Side-chain swaps in an antibody Fv modelled against a TfoX/Sxy family protein

The target is a TfoX/Sxy family protein from Pseudomonadota, or possibly one domain of it, with the sequence: MAVSEDYVDYVRELLAWVTGLGSKRMFGGVGMSSEGVSFAVLIDDTLYLKADDRNRPMFEAGGAEIFSYQRQGKTQTMSYWSVPGDVLEDPDLLRQWAETALDAAFRAKR

The site consists mostly of strands and loops, with a helix at its edge. The binder is an antibody Fv that starts as: VH: QVQLQQSGAELMKPGASVKISCKATGYIFTDYIMEWVKQRPGHGLEWIGEINAYSGNTNYNEKFKGKATFTADTSSNTAYMQLSSLTSEDSAVYYCARSDPFPGFLWDYWGQGTSVTVSS VL: DIKMTQSPSSMYASLGERVTITCKASQDISDDLSWFQQKPGKSPKTLIYRADILEDGVPSRFSGSGSGQDYSLTISSLEYEDMGIYYCLQLKSPPYTFGSGTKLEIK

The two are predicted to dock like this:
Amino acid sequence: MAVSEDYVDYVRELLAWVTGLGSKRMFGGVGMSSEGVSFAVLIDDTLYLKADDRNRPMFEAGGAEIFSYQRQGKTQTMSYWSVPGDVLEDPDLLRQWAETALDAAFRAKR
Amino acid sequence: QVQLQQSGAELMKPGASVKISCKATGYIFTDYIMEWVKQRPGHGLEWIGEINAYSGNTNYNEKFKGKATFTADTSSNTAYMQLSSLTSEDSAVYYCARSDPFPGFLWDYWGQGTSVTVSS
Amino acid sequence: DIKMTQSPSSMYASLGERVTITCKASQDISDDLSWFQQKPGKSPKTLIYRADILEDGVPSRFSGSGSGQDYSLTISSLEYEDMGIYYCLQLKSPPYTFGSGTKLEIK
């Protein structure tokens, strides 16, 4: 797996407040969900949060970068954005970001 | 309860085109790649190609370039494959399958298959 | 293209036997190999990915092993429901290519 078990455990504790928090394999790492709806991914010991047009401006302003990967020589992206270290270390700010990611995930599920 | 529901069987004439649908439910459609696979008796399984449901980017097996065209409709959570200029060699069961966008990874759910028969 | 040579093409085995199916790649695929089971009239079902990781809900009697070019699927104790056709698939380099399949039947 492209993410350590220690990092997964760390993030699970940070997000323990999430209703129905679950985890599964996703994007070569660990995906996290609320009541079965994916809102976060852990890859290369980095937390990524689901985004759409509503919360992306906040993520961009905070220094987040979109998840990207190489497939058949082409750069591909998914609608998940990195959480910078200063956000990760601030519980109130992380919760704010995660709540907007949950909203984006539930909108995308429709 | 991830489900990939494919459109029904098609009986087609040579030279026609057919469009196969694969409707996704139970997950966020734009988080995954949709793979397309051909199965003929005696020829096993062949990878046709894939589409990234978020970006719309496609990758085709060179063997199927010009034959297959992929699209994805995020408003209906449905992936499509169109096969053009049908011949008897296109008679097969076609599957969609969901895959993790990371290369070399899990294909975890498959559609039920769509049978295409091209008459002479 | 990476050629996948799967063997045997078919086999008969008794309930409770240990069964091994192999795939050899024409070049190193760095463990980017999946195993699928297909029962008659059904779509394929993923058993193993990344050579040795068991998919959720797959019985623990299934295991995968190998590296480089040589990979194996093992059923530790064959059960009646394990009858079907097994395919390997390399996911290292496009075009992604399947093995030709192994038909497993109970004596």

Heavy- and light-chain residues carry the prefixes H: and L:, target residues carry none, and numbering is sequential along each chain. All structures and outcomes here are computed, not measured.

In the starting design, the first baseline, CDR-H3 lies against F27 and G28, and CDR-H2 meets the stretch from Y69 to S79. H:D31 forms a salt bridge with K50, H:E35 and H:E50 pair with R71, and the light chain reaches R25 and Q72.

The first mutant combines H:N57K, H:F102D and L:D56S, and it scores far below the baseline. Originally H:N57 hydrogen-bonds to Q76, H:F102 rests against F27 and G28, and L:D56 pairs with R25. The mutant cannot be placed reliably on the target. A carboxylate is plausibly a poor substitute for a ring beside F27, but the three effects cannot be separated.

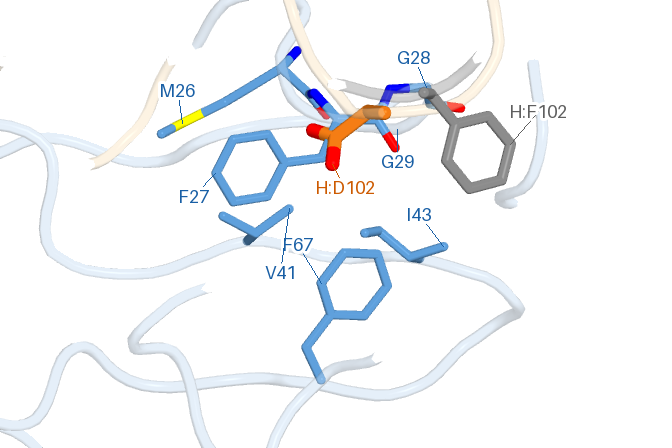
H:F102D laid onto the earlier pose near F27 and G28, with the old side chain gray, the new one orange and target residues blue. Dashes in these pictures mark polar contacts in a single prediction; a bond that most other predictions lack is treated as absent in the text.

L:P94R alone brings a large predicted loss. The CDR-L3 proline lies against Q72, whereas the arginine mutant has no dependable modelled complex. A long cation may be unwelcome near R71 and K74, or the loop may need proline's rigidity.

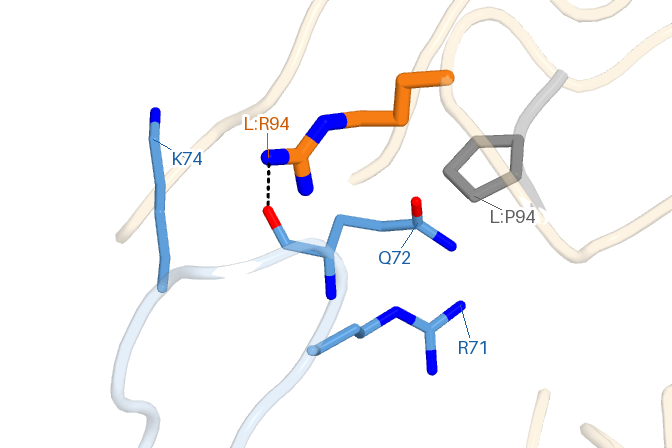
L:P94R with target residues R71, Q72 and K74.

With H:D100L, predicted binding is much weaker. The CDR-H3 aspartate hydrogen-bonds to the backbone of F27 and G28, which a leucine side chain cannot do. Leucine touches M26 instead, and H:I28 loses contact with A108 and K109. New light-chain contacts with F27 and K24 do not compensate, suggesting that the backbone bonds anchor this pose.

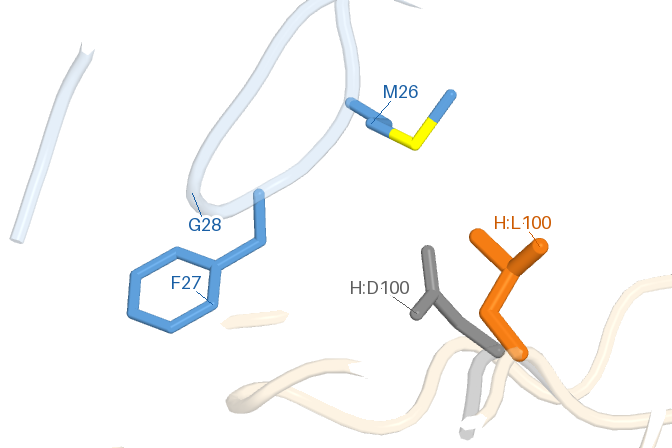
H:D100L with target residues M26, F27 and G28.

The framework swap L:Y49R is predicted to be harmless but no improvement, and it is not kept. Tyrosine hydrogen-bonds to R25. Arginine still touches R25 but brings like charges together, and the L:E55 salt bridge to R25 disappears. The design apparently depends little on this polar patch.

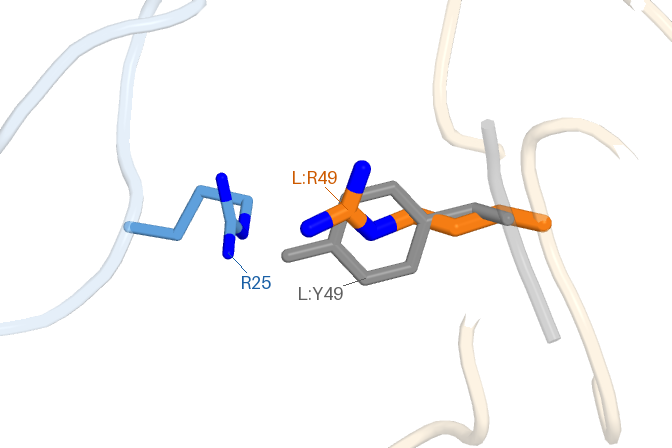
L:Y49R with target residue R25.

Together, H:N57Q, H:P103M and L:S93G are predicted to improve binding, and all three enter the baseline. H:P103 only grazes Q70 and R71, whereas the flexible, nonpolar methionine settles against M26, F27, G29 and V30. Its neighbor H:F102 gains contact with V41 and M78, and H:N52 gains a hydrogen bond to the T77 backbone. H:Q57 stays against Q76 without the earlier hydrogen bond, and neither residue at L:93 makes a lasting contact. Better hydrophobic seating of CDR-H3 is a plausible cause, although no swap is isolated.

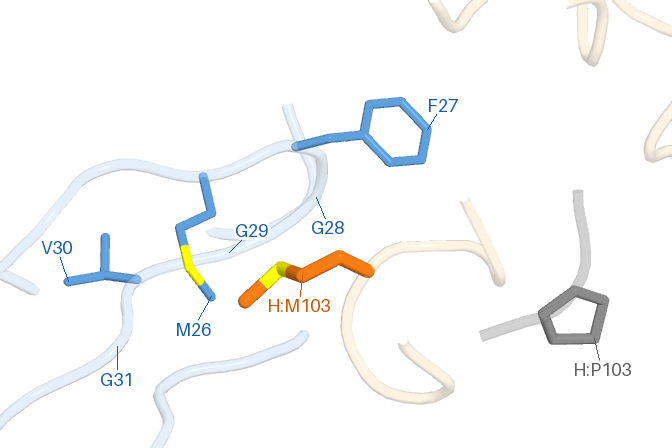
H:P103M near M26, F27, G29 and V30, with the old binder laid onto the new pose.

A mutant carrying H:G26L, H:Y27N and H:G104N scores below the new baseline. The two CDR-H1 positions only skim the helix around K109 before and after, while H:N104 adds contact with F27. The contacts do not readily explain the loss. Removing two glycines and an aromatic ring may disturb the shapes of the loops.

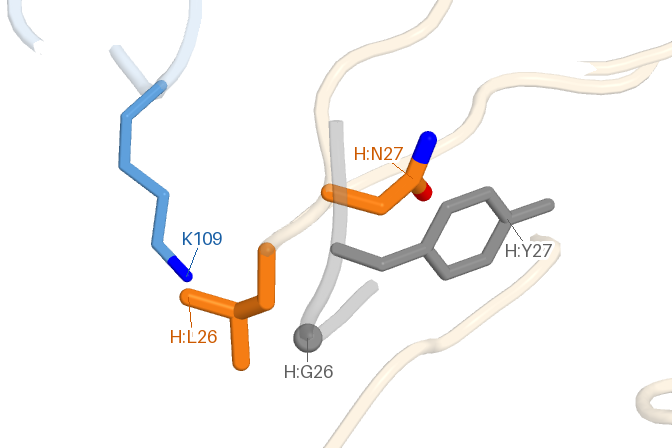
H:Y27N and H:G26L with target residue K109.

H:G26E leaves predicted binding about the same and is not adopted. Like glycine, glutamate hardly reaches K109, and no salt bridge forms despite the opposite charges. This position evidently does not require glycine.

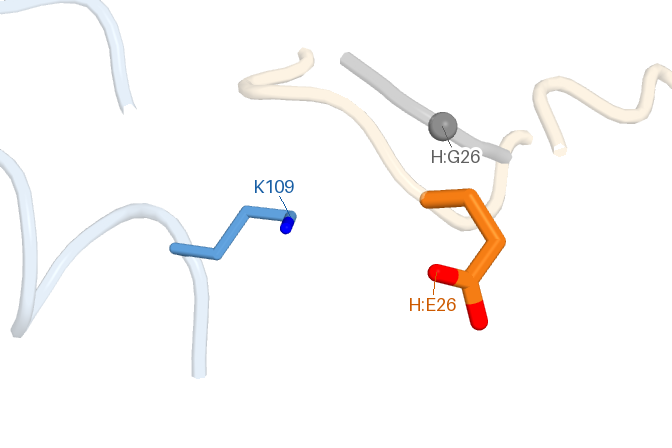
H:G26E with target residue K109.

H:D31Y is predicted to impair binding severely. The CDR-H1 aspartate pairs with K50 and hydrogen-bonds to Y80, and with tyrosine no trustworthy arrangement of the complex emerges. The lost charge is a likely cause, perhaps compounded by the bulk of the ring.

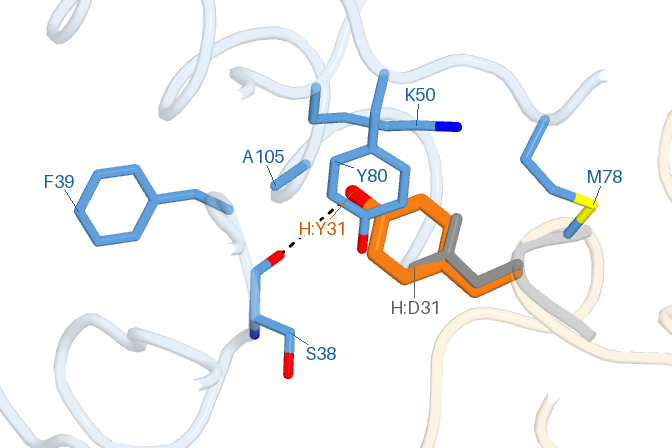
H:D31Y with target residues including K50, M78 and Y80.

Predicted binding is weaker with H:F105L. In the baseline this CDR-H3 phenylalanine lies against Y69 and R71, but leucine merely brushes R71. A flat ring probably suits the neighboring aromatic and guanidinium groups better than a shorter, branched side chain does.

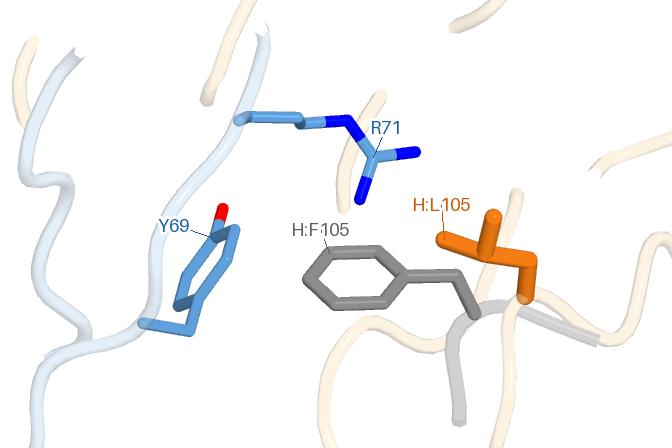
H:F105L with target residues Y69 and R71.

The combination of H:I28L, H:F102V and L:Y49N gives a predicted loss. H:F102 sits among V41, I43, F67, M78 and Y80, and valine keeps these partners except Y80. H:L28 exchanges A105 for A108 on the helix, and L:N49 gives up a marginal contact with F27. Poorer filling of the hydrophobic patch may contribute, though the other swaps could share the cost.

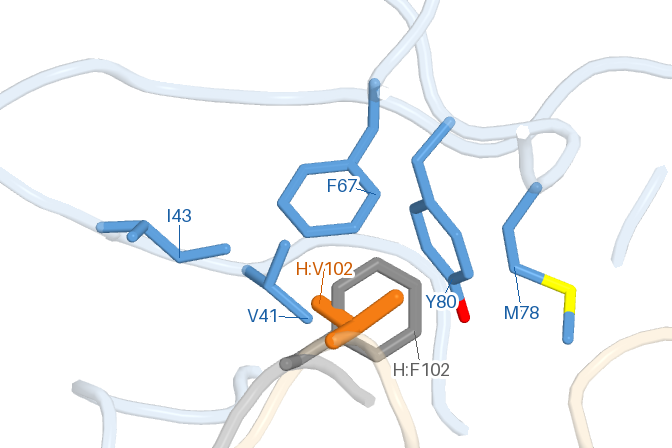
H:F102V with target residues V41, I43, F67, M78 and Y80.

H:M103D, H:F105Y and H:W107Y, all in CDR-H3, are jointly predicted to be harmful. Aspartate retains F27 but loses methionine's contacts with M26, G29 and V30, as might be expected of a charge on a nonpolar surface. H:Y105 no longer holds Y69 or R71. Position H:107 has no consistent target contact in either form, so any effect there is probably indirect. The loss cannot be assigned to one swap.

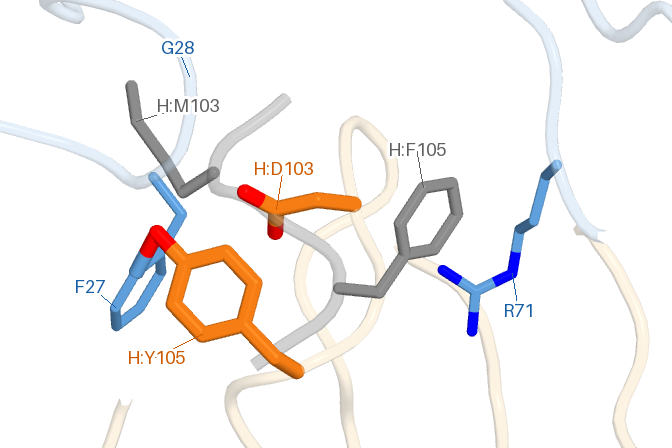
H:M103D and H:F105Y near F27, G28 and R71, with the old binder laid onto the new pose.

L:Y96W scores above the baseline and is carried forward. The CDR-L3 tyrosine both touches R71 and hydrogen-bonds to it, while tryptophan keeps only the packing. Its broader ring may offer a better face to the arginine's positive charge. Elsewhere, the H:Y60 backbone gains a hydrogen bond to Q72 and L:D56 pairs with K24, either of which may help, while L:P94 loses contact with R71.

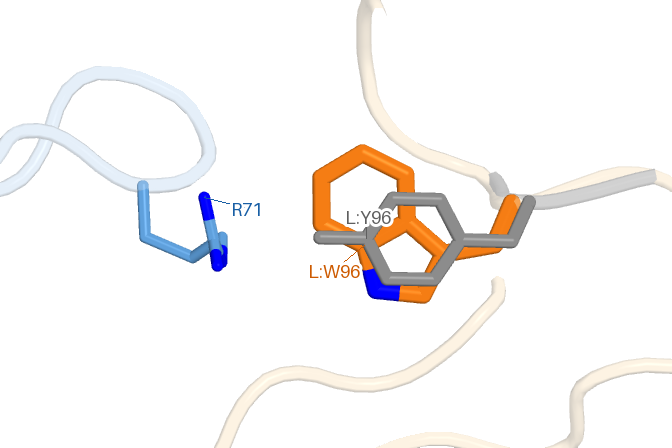
L:Y96W with target residue R71.

Combining H:D31A, H:N59Q and L:R50V makes predicted binding much weaker than in this updated baseline. Beforehand, H:D31 engages K50 and Y80, H:N59 touches R71 and hydrogen-bonds to Q76, and L:R50 leans on F27. The mutant's placement is too uncertain to give contacts. Loss of the aspartate would fit the H:D31Y result, but the other swaps may also matter.

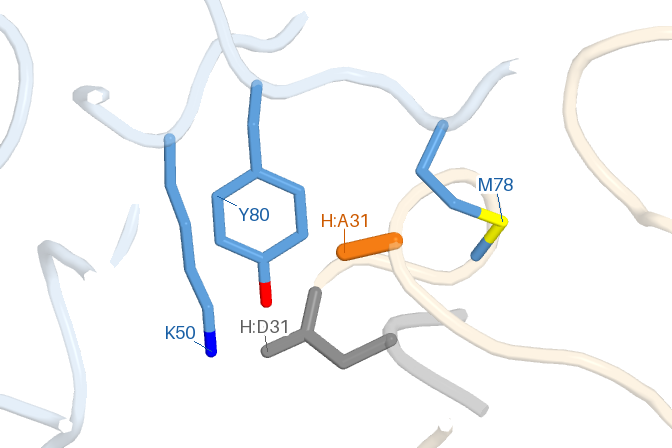
H:D31A with target residues K50, M78 and Y80.

The mutant with H:I28T, H:Y54F and L:I53L scores about level with the baseline, which stays unchanged. Threonine touches A108, where isoleucine has only glancing contact. H:F54 preserves the packing along T77, M78 and S79, suggesting that the tyrosine hydroxyl is dispensable, and L:L53 still meets F27. The salt bridge between L:D56 and K24 is lost without an evident net cost.

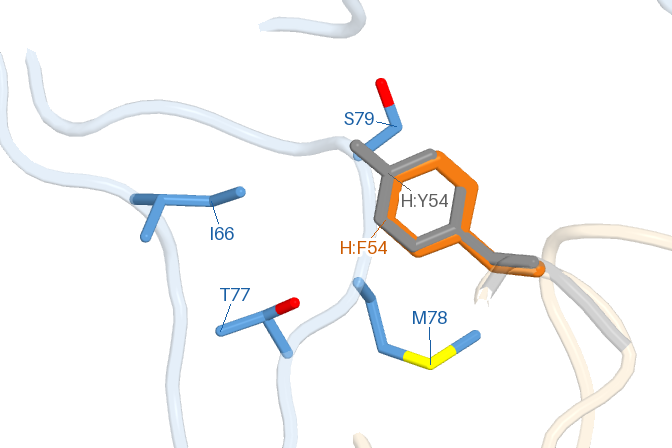
H:Y54F with target residues I66, T77, M78 and S79.

H:D31G, H:F105L and H:L106V together produce a large predicted loss. The original residues engage K50 and Y80, Y69 and R71, and F27, respectively, and the mutant finds no well-defined position on the target. H:F105L is already unfavorable alone in an earlier baseline, and glycine cannot supply the salt bridge, so several costs may add up.

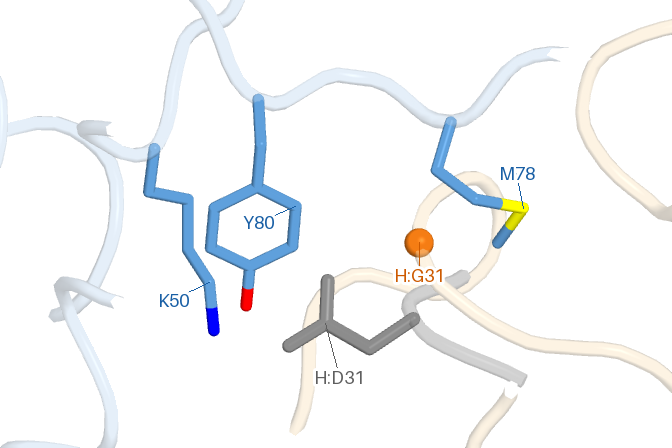
H:D31G with target residues K50, M78 and Y80.

H:I28V is predicted to be neutral and is not retained. Isoleucine sits loosely near V37, S38, K50 and the helix, and the smaller valine rests on A108. This edge of the site appears to tolerate modest changes.

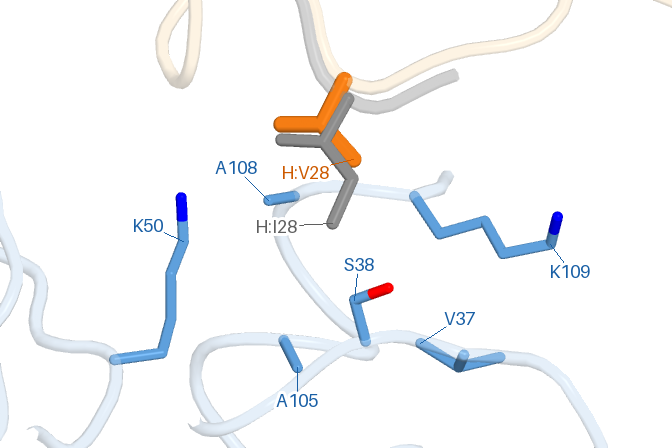
H:I28V with target residues including A105, A108 and K109.

On its own, H:F102V scores far below the baseline. Valine keeps V41, F67 and M78 but no longer reaches I43 or Y80. H:F105 also loses Y69, and the H:Y60 bond to Q72 disappears. The full ring thus seems necessary to fill the patch and seat nearby residues. The earlier mutant containing this swap retains I43 and loses less, though its baseline and accompanying swaps differ.

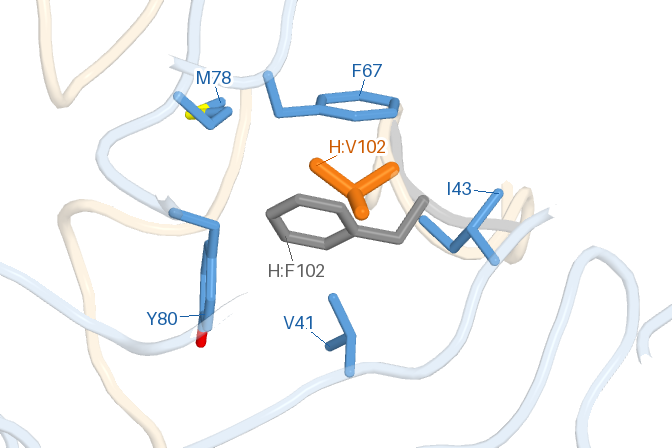
H:F102V among V41, I43, F67, M78 and Y80 of the target.

The best design carries H:N57Q, H:P103M, L:S93G and L:Y96W. Its predicted binding is much stronger than that of the start, and its interface is modelled with confidence. Its sequence is: VH: QVQLQQSGAELMKPGASVKISCKATGYIFTDYIMEWVKQRPGHGLEWIGEINAYSGQTNYNEKFKGKATFTADTSSNTAYMQLSSLTSEDSAVYYCARSDPFMGFLWDYWGQGTSVTVSS VL: DIKMTQSPSSMYASLGERVTITCKASQDISDDLSWFQQKPGKSPKTLIYRADILEDGVPSRFSGSGSGQDYSLTISSLEYEDMGIYYCLQLKGPPWTFGSGTKLEIK

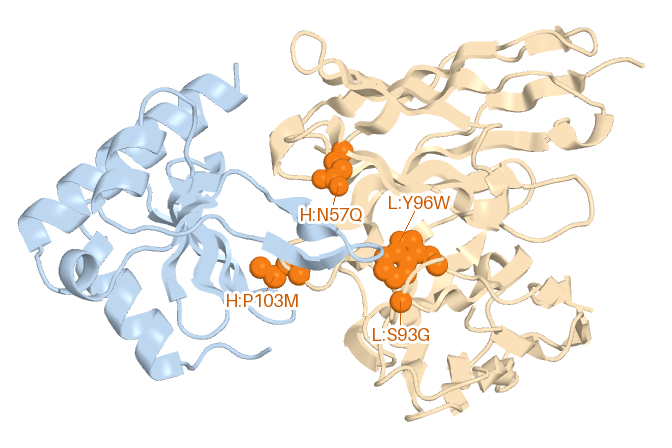
The whole final complex, with the target pale blue, the binder pale orange and side chains that differ from the start as orange spheres.

Against this target, the predictions favor a hydrophobic CDR-H3 flanked by specific polar contacts. They call for a large ring at H:102 among V41, I43, F67, M78 and Y80, and for phenylalanine at H:105 against Y69 and R71. A flexible nonpolar residue at H:103 appears to suit M26, G29 and V30, although that evidence comes from combined swaps. Aspartate is favored at H:31, facing K50 and Y80, and tryptophan at L:96 beside R71, which also pairs with H:E50.

The predictions argue against shrinking or charging the hydrophobic CDR-H3 residues, or replacing H:D31. In the starting pose they also strongly disfavor leucine at H:100 and arginine at L:94. There appears to be more freedom at H:26, H:28 and L:49, and for conservative swaps at H:54 and L:53, although no mutant changed at these positions brings a predicted gain.